# Mutating a minibinder against a Sphingobium nuclear transport factor 2 family protein

The target is a nuclear transport factor 2 family protein from Sphingobium.

Target sequence: MSAEDRLAIQELAYQYAHYIDSFDPDNWAQIFTPDAILDETAFFPDALFIGRGAIRAYGEKISRNVDQLVHLITNHIISDLTPGTARGTAVAIVQTMRKTGEHLRFYVKYEDEYVKVGDRWLIAKKLLRASLPPEKVTAA

Starting binder sequence: MRRRDEVNPSDALDYLEEVLREGDLDPAFEAFLQLLQGDLMMMDVDEPVEKAERRFERRYREFRRKNPGERNDEIMERLRRILFEN

A model of the two together, with the target as the first chain:
Amino acid sequence: MSAEDRLAIQELAYQYAHYIDSFDPDNWAQIFTPDAILDETAFFPDALFIGRGAIRAYGEKISRNVDQLVHLITNHIISDLTPGTARGTAVAIVQTMRKTGEHLRFYVKYEDEYVKVGDRWLIAKKLLRASLPPEKVTAA
Amino acid sequence: MRRRDEVNPSDALDYLEEVLREGDLDPAFEAFLQLLQGDLMMMDVDEPVEKAERRFERRYREFRRKNPGERNDEIMERLRRILFEN
């Protein structure tokens, strides 16, 4: 019960990475609640997405601009777990190869809110927090 | 001076990284450059160059009103040329 909820929420964090890294904005958006907030404005101006539709559109933009994308999610801590809600924090290293040729690395902290809808846990809010500065990765 | 058909974020990111690494910047300008860095890293290939340039100019104009500085102006003009001119 509680352990099953924690495992489901942990998998949800991995699904976030898996779907967007696979350029699957439809399935990516579906792991969010219909009215979810994805707030990436700490690093990316105007990167506030409210609702599943806006999140899906953001995933489509990523897919159009990126050739390769990897999110390495780690240090996922789940807190304040109730039968229907939870919070989480995580750290990620994100590397991207943009279609314009840039190879970029981001150091990301997430602050998440989760809700259980029926038998599924979904992301209600994902907040990007300021972290180490992004960098352009140079090839030798 | 010819305007690019496409924005050049790669060279601009190289210059911006050098400026941030050298340091000796006002903290407010450093924070502004870090947000600009994020914008360049997420730039939409489908966005018209003219719209991107207007956004770039608007953002710096708004920042500059509260934070005037000759060195800031020089850095931003260099960035503008890299991004939008051949």

All structures and binding outcomes here are predictions, with no affinity measurements behind them.

## Methionine 41 to histidine, valine 45 to threonine

Q: The binder's Met41 packs against target Leu104, Phe106 and Pro134, and its backbone hydrogen-bonds to target Arg98. Binder Val45, in a loop, rests on target Asn65 and forms a backbone hydrogen bond with it. How does this candidate fare?

A: It is predicted to bind far more weakly than the start, which remains the running best. No reliable pose emerges. Both mutations add polarity to packing side chains, which may be the cost.

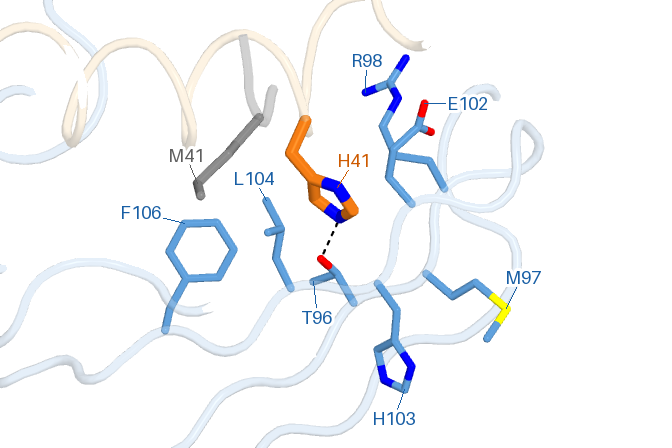
Methionine 41 to histidine near target Arg98, Leu104 and Phe106, with the old side chain gray, the new one orange and target residues blue. Dashes in these pictures mark polar contacts in a single prediction; only those that persist from model to model count as bonds in the text.

## Aspartate 44 to threonine, valine 45 to threonine, arginine 59 to lysine

Q: Beside Val45, binder Asp44 touches target Lys61 and Asn65 and forms a salt bridge with Arg64. Binder Arg59, in helix 3, packs on target Pro45 and pairs with target Asp46. What do these mutations do?

A: They are predicted to be very damaging, and the binder's placement becomes uncertain. Threonine cannot replace aspartate's charge, though any of the three mutations could contribute.

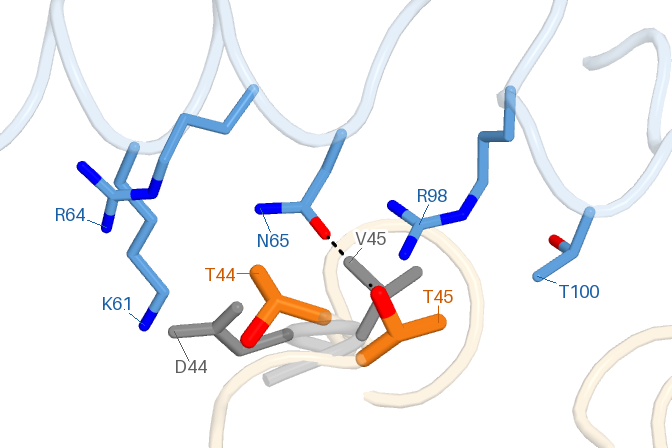
Aspartate 44 to threonine and valine 45 to threonine, near target Lys61, Arg64 and Asn65.

## Valine 45 to threonine, arginine 55 to lysine

Q: Binder Val45 lies against target Asn65, while binder Arg55 only grazes target Asp46. Do these conservative mutations matter?

A: The candidate is predicted to bind more weakly, again without a dependable pose. Since Arg55 makes so little contact, trading a valine methyl for a hydroxyl is the likelier cause.

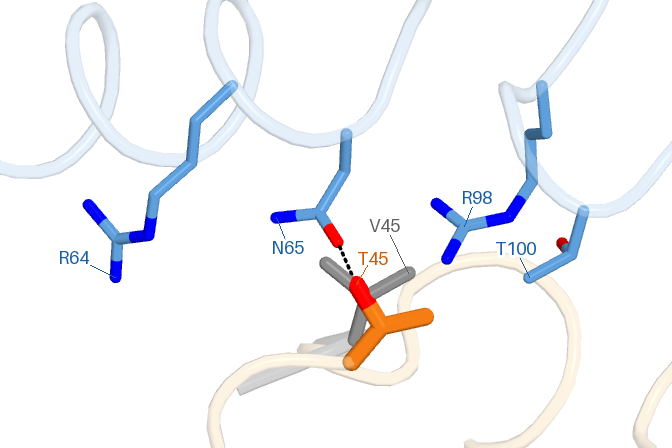
Valine 45 to threonine, near target Asn65 and Thr100.

## Glutamine 34 to glutamate, valine 49 to alanine

Q: Neither Gln34 in binder helix 2 nor Val49 in helix 3 keeps steady contact with the target. What happens when both change?

A: The pair is predicted to be advantageous and enters the running best. Both positions stay clear of the target, but binder Leu35 now packs on target Pro45, perhaps because helix 2 settles differently.

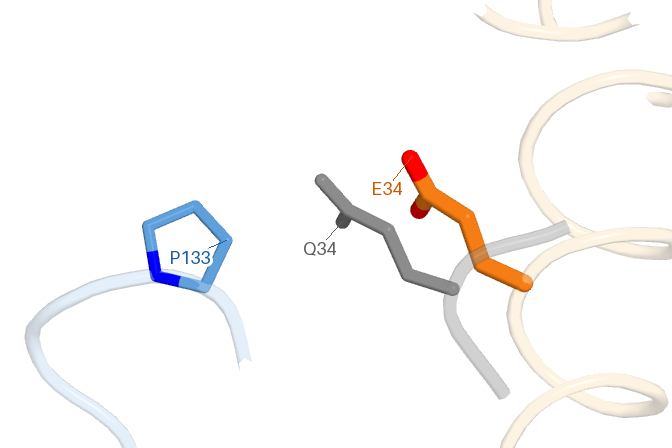
Glutamine 34 to glutamate, with target Pro133.

## Glutamate 17 to glutamine, aspartate 73 to glutamate

Q: Binder Glu17, in helix 1, and Asp73, in helix 4, have no lasting target contacts. How does this candidate compare?

A: It is predicted to bind more tightly and becomes the running best. Gln17 hydrogen-bonds to the backbone of target Lys136, binder Val45 gains packing on target Thr100, and Glu73 makes no steady contact. A neutral amide can donate a hydrogen bond and may sit more comfortably than an acid beside target Glu135.

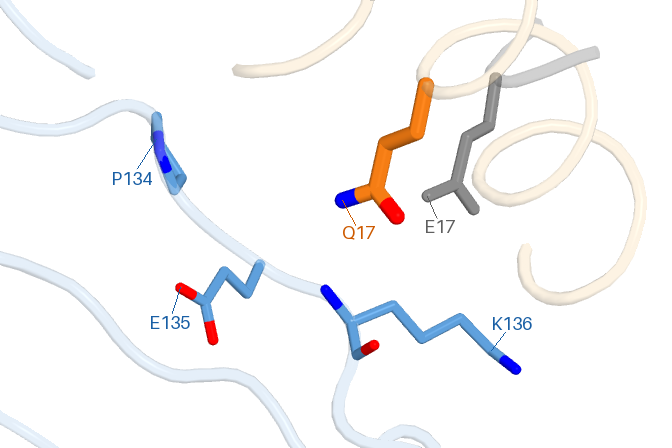
Glutamate 17 to glutamine, near target Pro134, Glu135 and Lys136.

## Glycine 38 to tryptophan, valine 45 to histidine

Q: Binder Gly38, in helix 2, brushes target Phe43, Phe44 and Pro45. Binder Val45 now packs on target Asn65 and Thr100. What is the effect of larger side chains?

A: Much weaker binding is predicted, with no trustworthy pose. Either ring could crowd the interface.

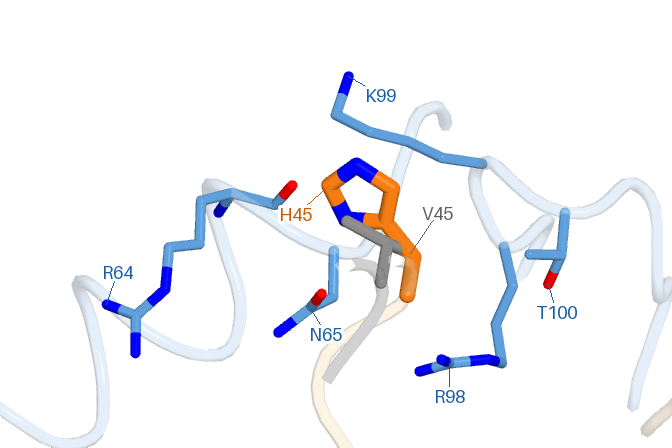
Valine 45 to histidine, near target Asn65, Lys99 and Thr100.

## Aspartate 39 to asparagine, methionine 42 to phenylalanine

Q: In binder helix 2, Asp39 packs on target Pro45, and Met42 on target Phe44 and Tyr58. What follows from changing both?

A: These mutations are predicted to be damaging. Phe42 keeps methionine's partners and also reaches target Ala47, Phe49 and Lys61, but Asn39 loosens from target Pro45 and binder Arg59 stops packing there. The extra contacts may not repay the poorer fit around that proline.

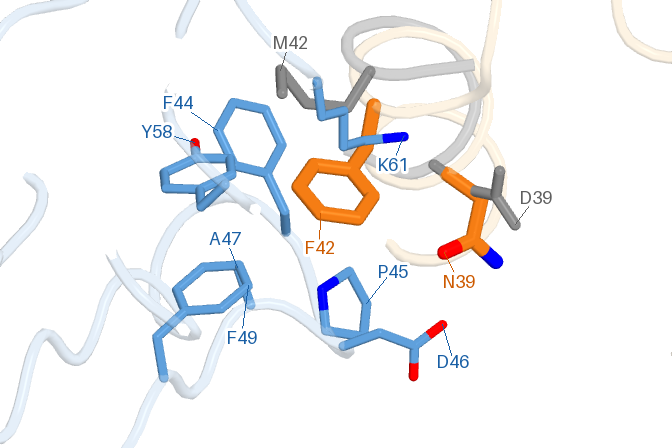
Methionine 42 to phenylalanine and aspartate 39 to asparagine, near target Phe44, Pro45 and Tyr58.

## Glycine 38 to tryptophan, arginine 59 to leucine

Q: Binder Gly38 skims target residues 43 to 45, and binder Arg59 contacts target Pro45 and Asp46. How does a more hydrophobic pair fare?

A: The candidate is predicted to bind far more weakly. Trp38 packs against target Phe43, Phe106, Pro133 and Pro134, but Leu59 loses hold of the target and binder Asp39 leaves target Pro45. The missing salt bridge and displacement by the bulky ring are both plausible causes.

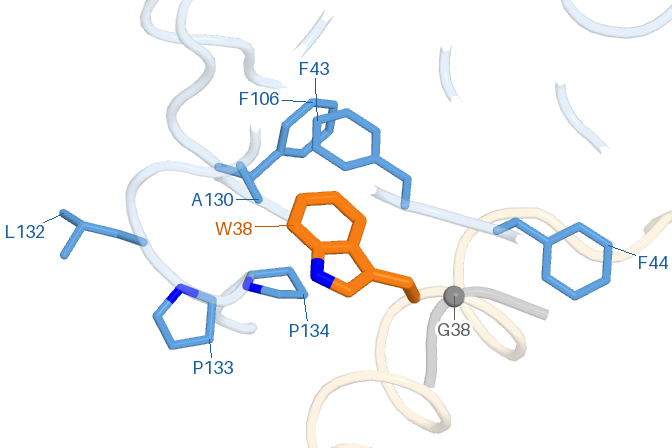
Glycine 38 to tryptophan, near target Phe43, Phe106, Pro133 and Pro134.

## Proline 9 to threonine, glycine 23 to methionine, leucine 35 to lysine

Q: Binder Pro9, in helix 1, barely reaches target Glu102. Binder Gly23 is in a loop without steady target contact, and Leu35 packs on target Pro45. What do the three mutations yield?

A: Tighter binding is predicted, and all three join the running best. Thr9 hydrogen-bonds to target Glu102, which proline's side chain cannot do. That may outweigh the packing lost by binder residues 35 and 59 on target Pro45, and by binder Leu13 on target Lys136. Met23 stays off the interface.

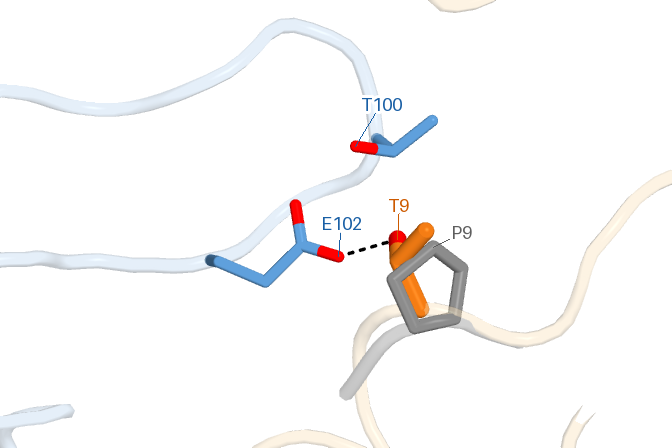
Proline 9 to threonine, near target Thr100 and Glu102.

## Aspartate 39 to leucine, methionine 42 to glutamate, valine 45 to tyrosine

Q: Binder Asp39 meets target Pro45, Met42 meets target Phe44 and Tyr58, and Val45 meets target Asn65 and Thr100. How does the candidate respond?

A: It is predicted to bind much more weakly. Leu39 keeps its packing, and Tyr45 lies on target Lys99 and Thr100. Glu42 loses target Tyr58 and brings a negative charge close to target Asp46, a likely penalty at this aromatic patch. Binder Gln17 also loses its hydrogen bond.

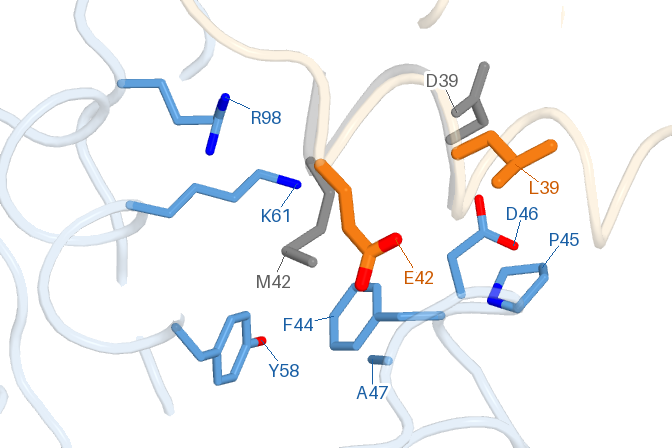
Methionine 42 to glutamate and aspartate 39 to leucine, near target Phe44, Pro45, Asp46 and Tyr58.

## Leucine 40 to phenylalanine, arginine 59 to histidine

Q: Binder Leu40, in helix 2, lightly touches target Arg98, and binder Arg59 forms a salt bridge with target Asp46. What changes?

A: The pair is predicted to be highly damaging. Phe40 gains no contact, His59 makes no steady one, and binder Asp39 slips off target Pro45. Shorter and mostly uncharged, histidine probably cannot stand in for arginine.

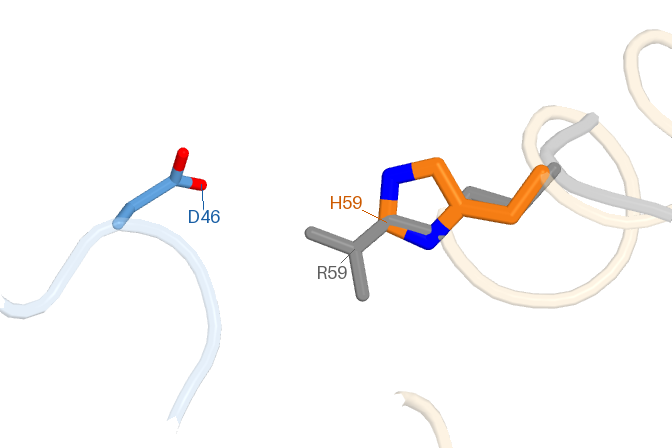
Arginine 59 to histidine, with target Asp46.

## Aspartate 14 to glutamate, methionine 41 to phenylalanine

Q: Asp14, in binder helix 1, packs and pairs with target Lys136. Binder Met41 lies on target Leu104, Phe106 and Pro134. What is the result?

A: Binding is predicted to be far weaker. Glu14 keeps the salt bridge but not the packing, and binder Gln17 loses its hydrogen bond. Phe41 adds target Thr96, Arg98 and Glu102 to its packing partners while leaving Pro134. A rigid ring may fit here less well than flexible methionine.

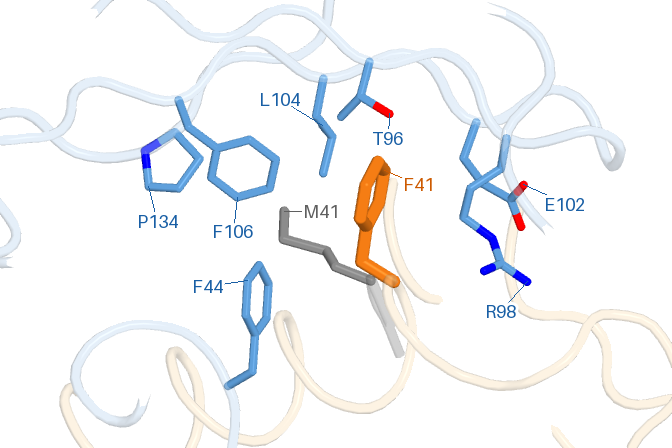
Methionine 41 to phenylalanine, near target Arg98, Leu104, Phe106 and Pro134.

## Glutamate 6 to lysine, methionine 23 to glutamate

Q: Binder Glu6 and Met23 sit in loops, with no persistent target contact. Does altering their charges matter?

A: The mutations are predicted to be tolerated, with little change, and are not kept. Neither new side chain engages the target, which probably explains why.

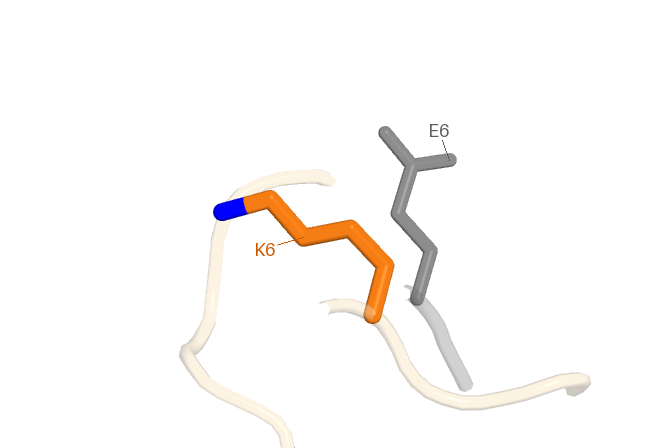
Glutamate 6 to lysine, with no target residue close enough to draw.

## Glutamine 17 to glutamate, methionine 41 to phenylalanine, arginine 59 to lysine

Q: Binder Gln17 packs on target Glu135 and bonds to the Lys136 backbone. Binder Met41 rests on target Leu104, Phe106 and Pro134, and Arg59 pairs with target Asp46. How does this combination fare?

A: It is predicted to be severely damaging. Glu17 loses the hydrogen bond, Phe41 again leaves target Pro134, and Lys59 forms no salt bridge despite its charge. Binder Asp39 also lies close to the like-charged target Asp46. Any of these could contribute.

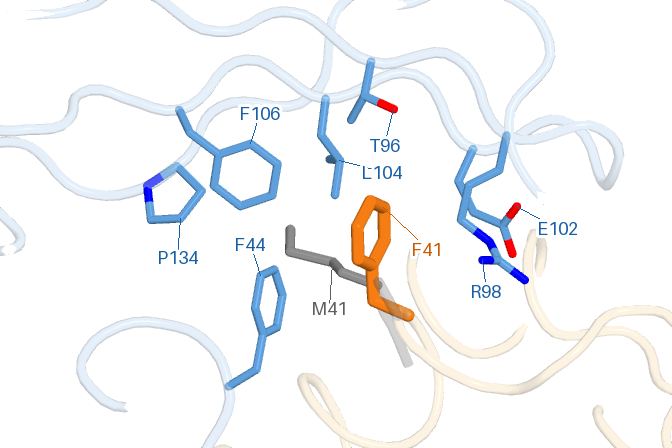
Methionine 41 to phenylalanine, near target Phe44, Leu104, Phe106 and Pro134.

## Glutamate 6 to lysine, phenylalanine 56 to isoleucine

Q: Neither binder Glu6 nor Phe56, in helix 3, holds a steady target contact. What does this pairing do?

A: It is predicted to be advantageous and becomes the running best. Neither new residue engages the target, so contacts do not explain the gain. The little change seen earlier with Lys6 hints at Ile56, but that mutation is never tested alone.

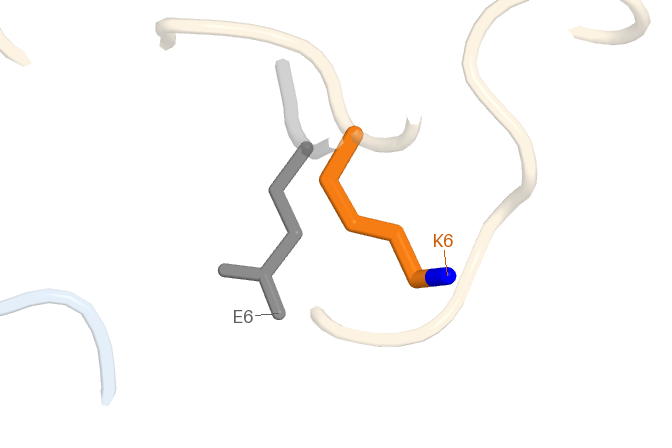
Glutamate 6 to lysine, too far from the target for any of its residues to appear.

## Valine 7 to proline, glutamate 30 to arginine

Q: Binder Val7, in a loop, and Glu30, in helix 2, lack steady target contacts. How does this candidate compare?

A: It is predicted to bind about as well as the running best, which stays unchanged. Both new residues likewise remain off the interface.

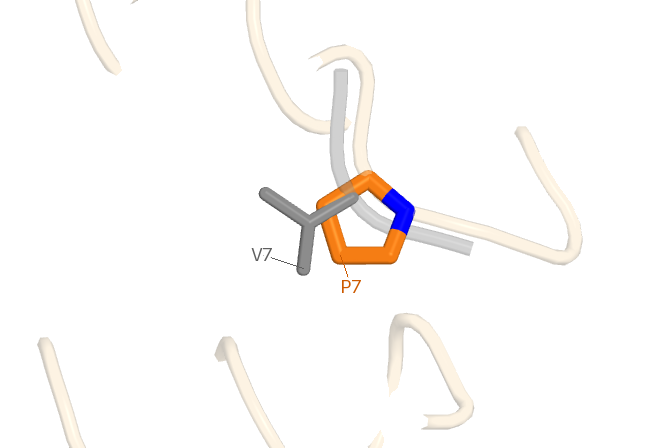
Valine 7 to proline, with no target residue near enough to show.

## The final design

The best design carries Lys6, Thr9, Gln17, Met23, Glu34, Lys35, Ala49, Ile56 and Glu73. It is predicted to bind far more tightly than the start, with a confidently modelled interface.

Final binder sequence: MRRRDKVNTSDALDYLQEVLREMDLDPAFEAFLEKLQGDLMMMDVDEPAEKAERRIERRYREFRRKNPGERNEEIMERLRRILFEN

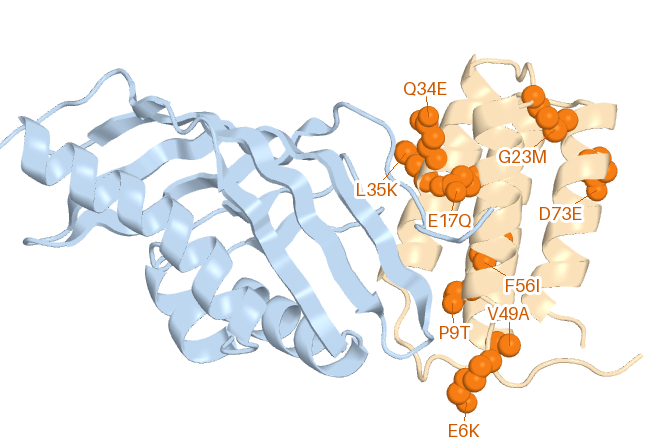
The final complex, with the target pale blue, the binder pale orange and side chains that differ from the start as orange spheres.

## What this target wants

The predictions favor flexible hydrophobic side chains at the center: binder Met41 against target Leu104, Phe106 and Pro134, and Met42 against target Phe44 and Tyr58. They also favor a small nonpolar Val45 against target Asn65 and Thr100, with binder residues 41 to 43 and 45 making backbone hydrogen bonds to the target.

Around that center, the favored design keeps binder Asp39 on target Pro45 and pairs opposite charges: binder Asp44 with target Arg64, Arg59 with target Asp46, Asp14 with target Lys136, and Arg21 with target Glu135. The predicted gains along helix 1 come with neutral hydrogen-bonding side chains, Thr9 at target Glu102 and Gln17 at the target's Lys136 backbone, while binder Ser10 and Leu13 also pack on that glutamate.

The predictions disfavor candidates with rings at binder positions 38, 41 or 42, an acid at 42, or any tested replacement for Val45 or Arg59, even where contacts are added. Because mutations always come in groups, each single-position preference remains an inference.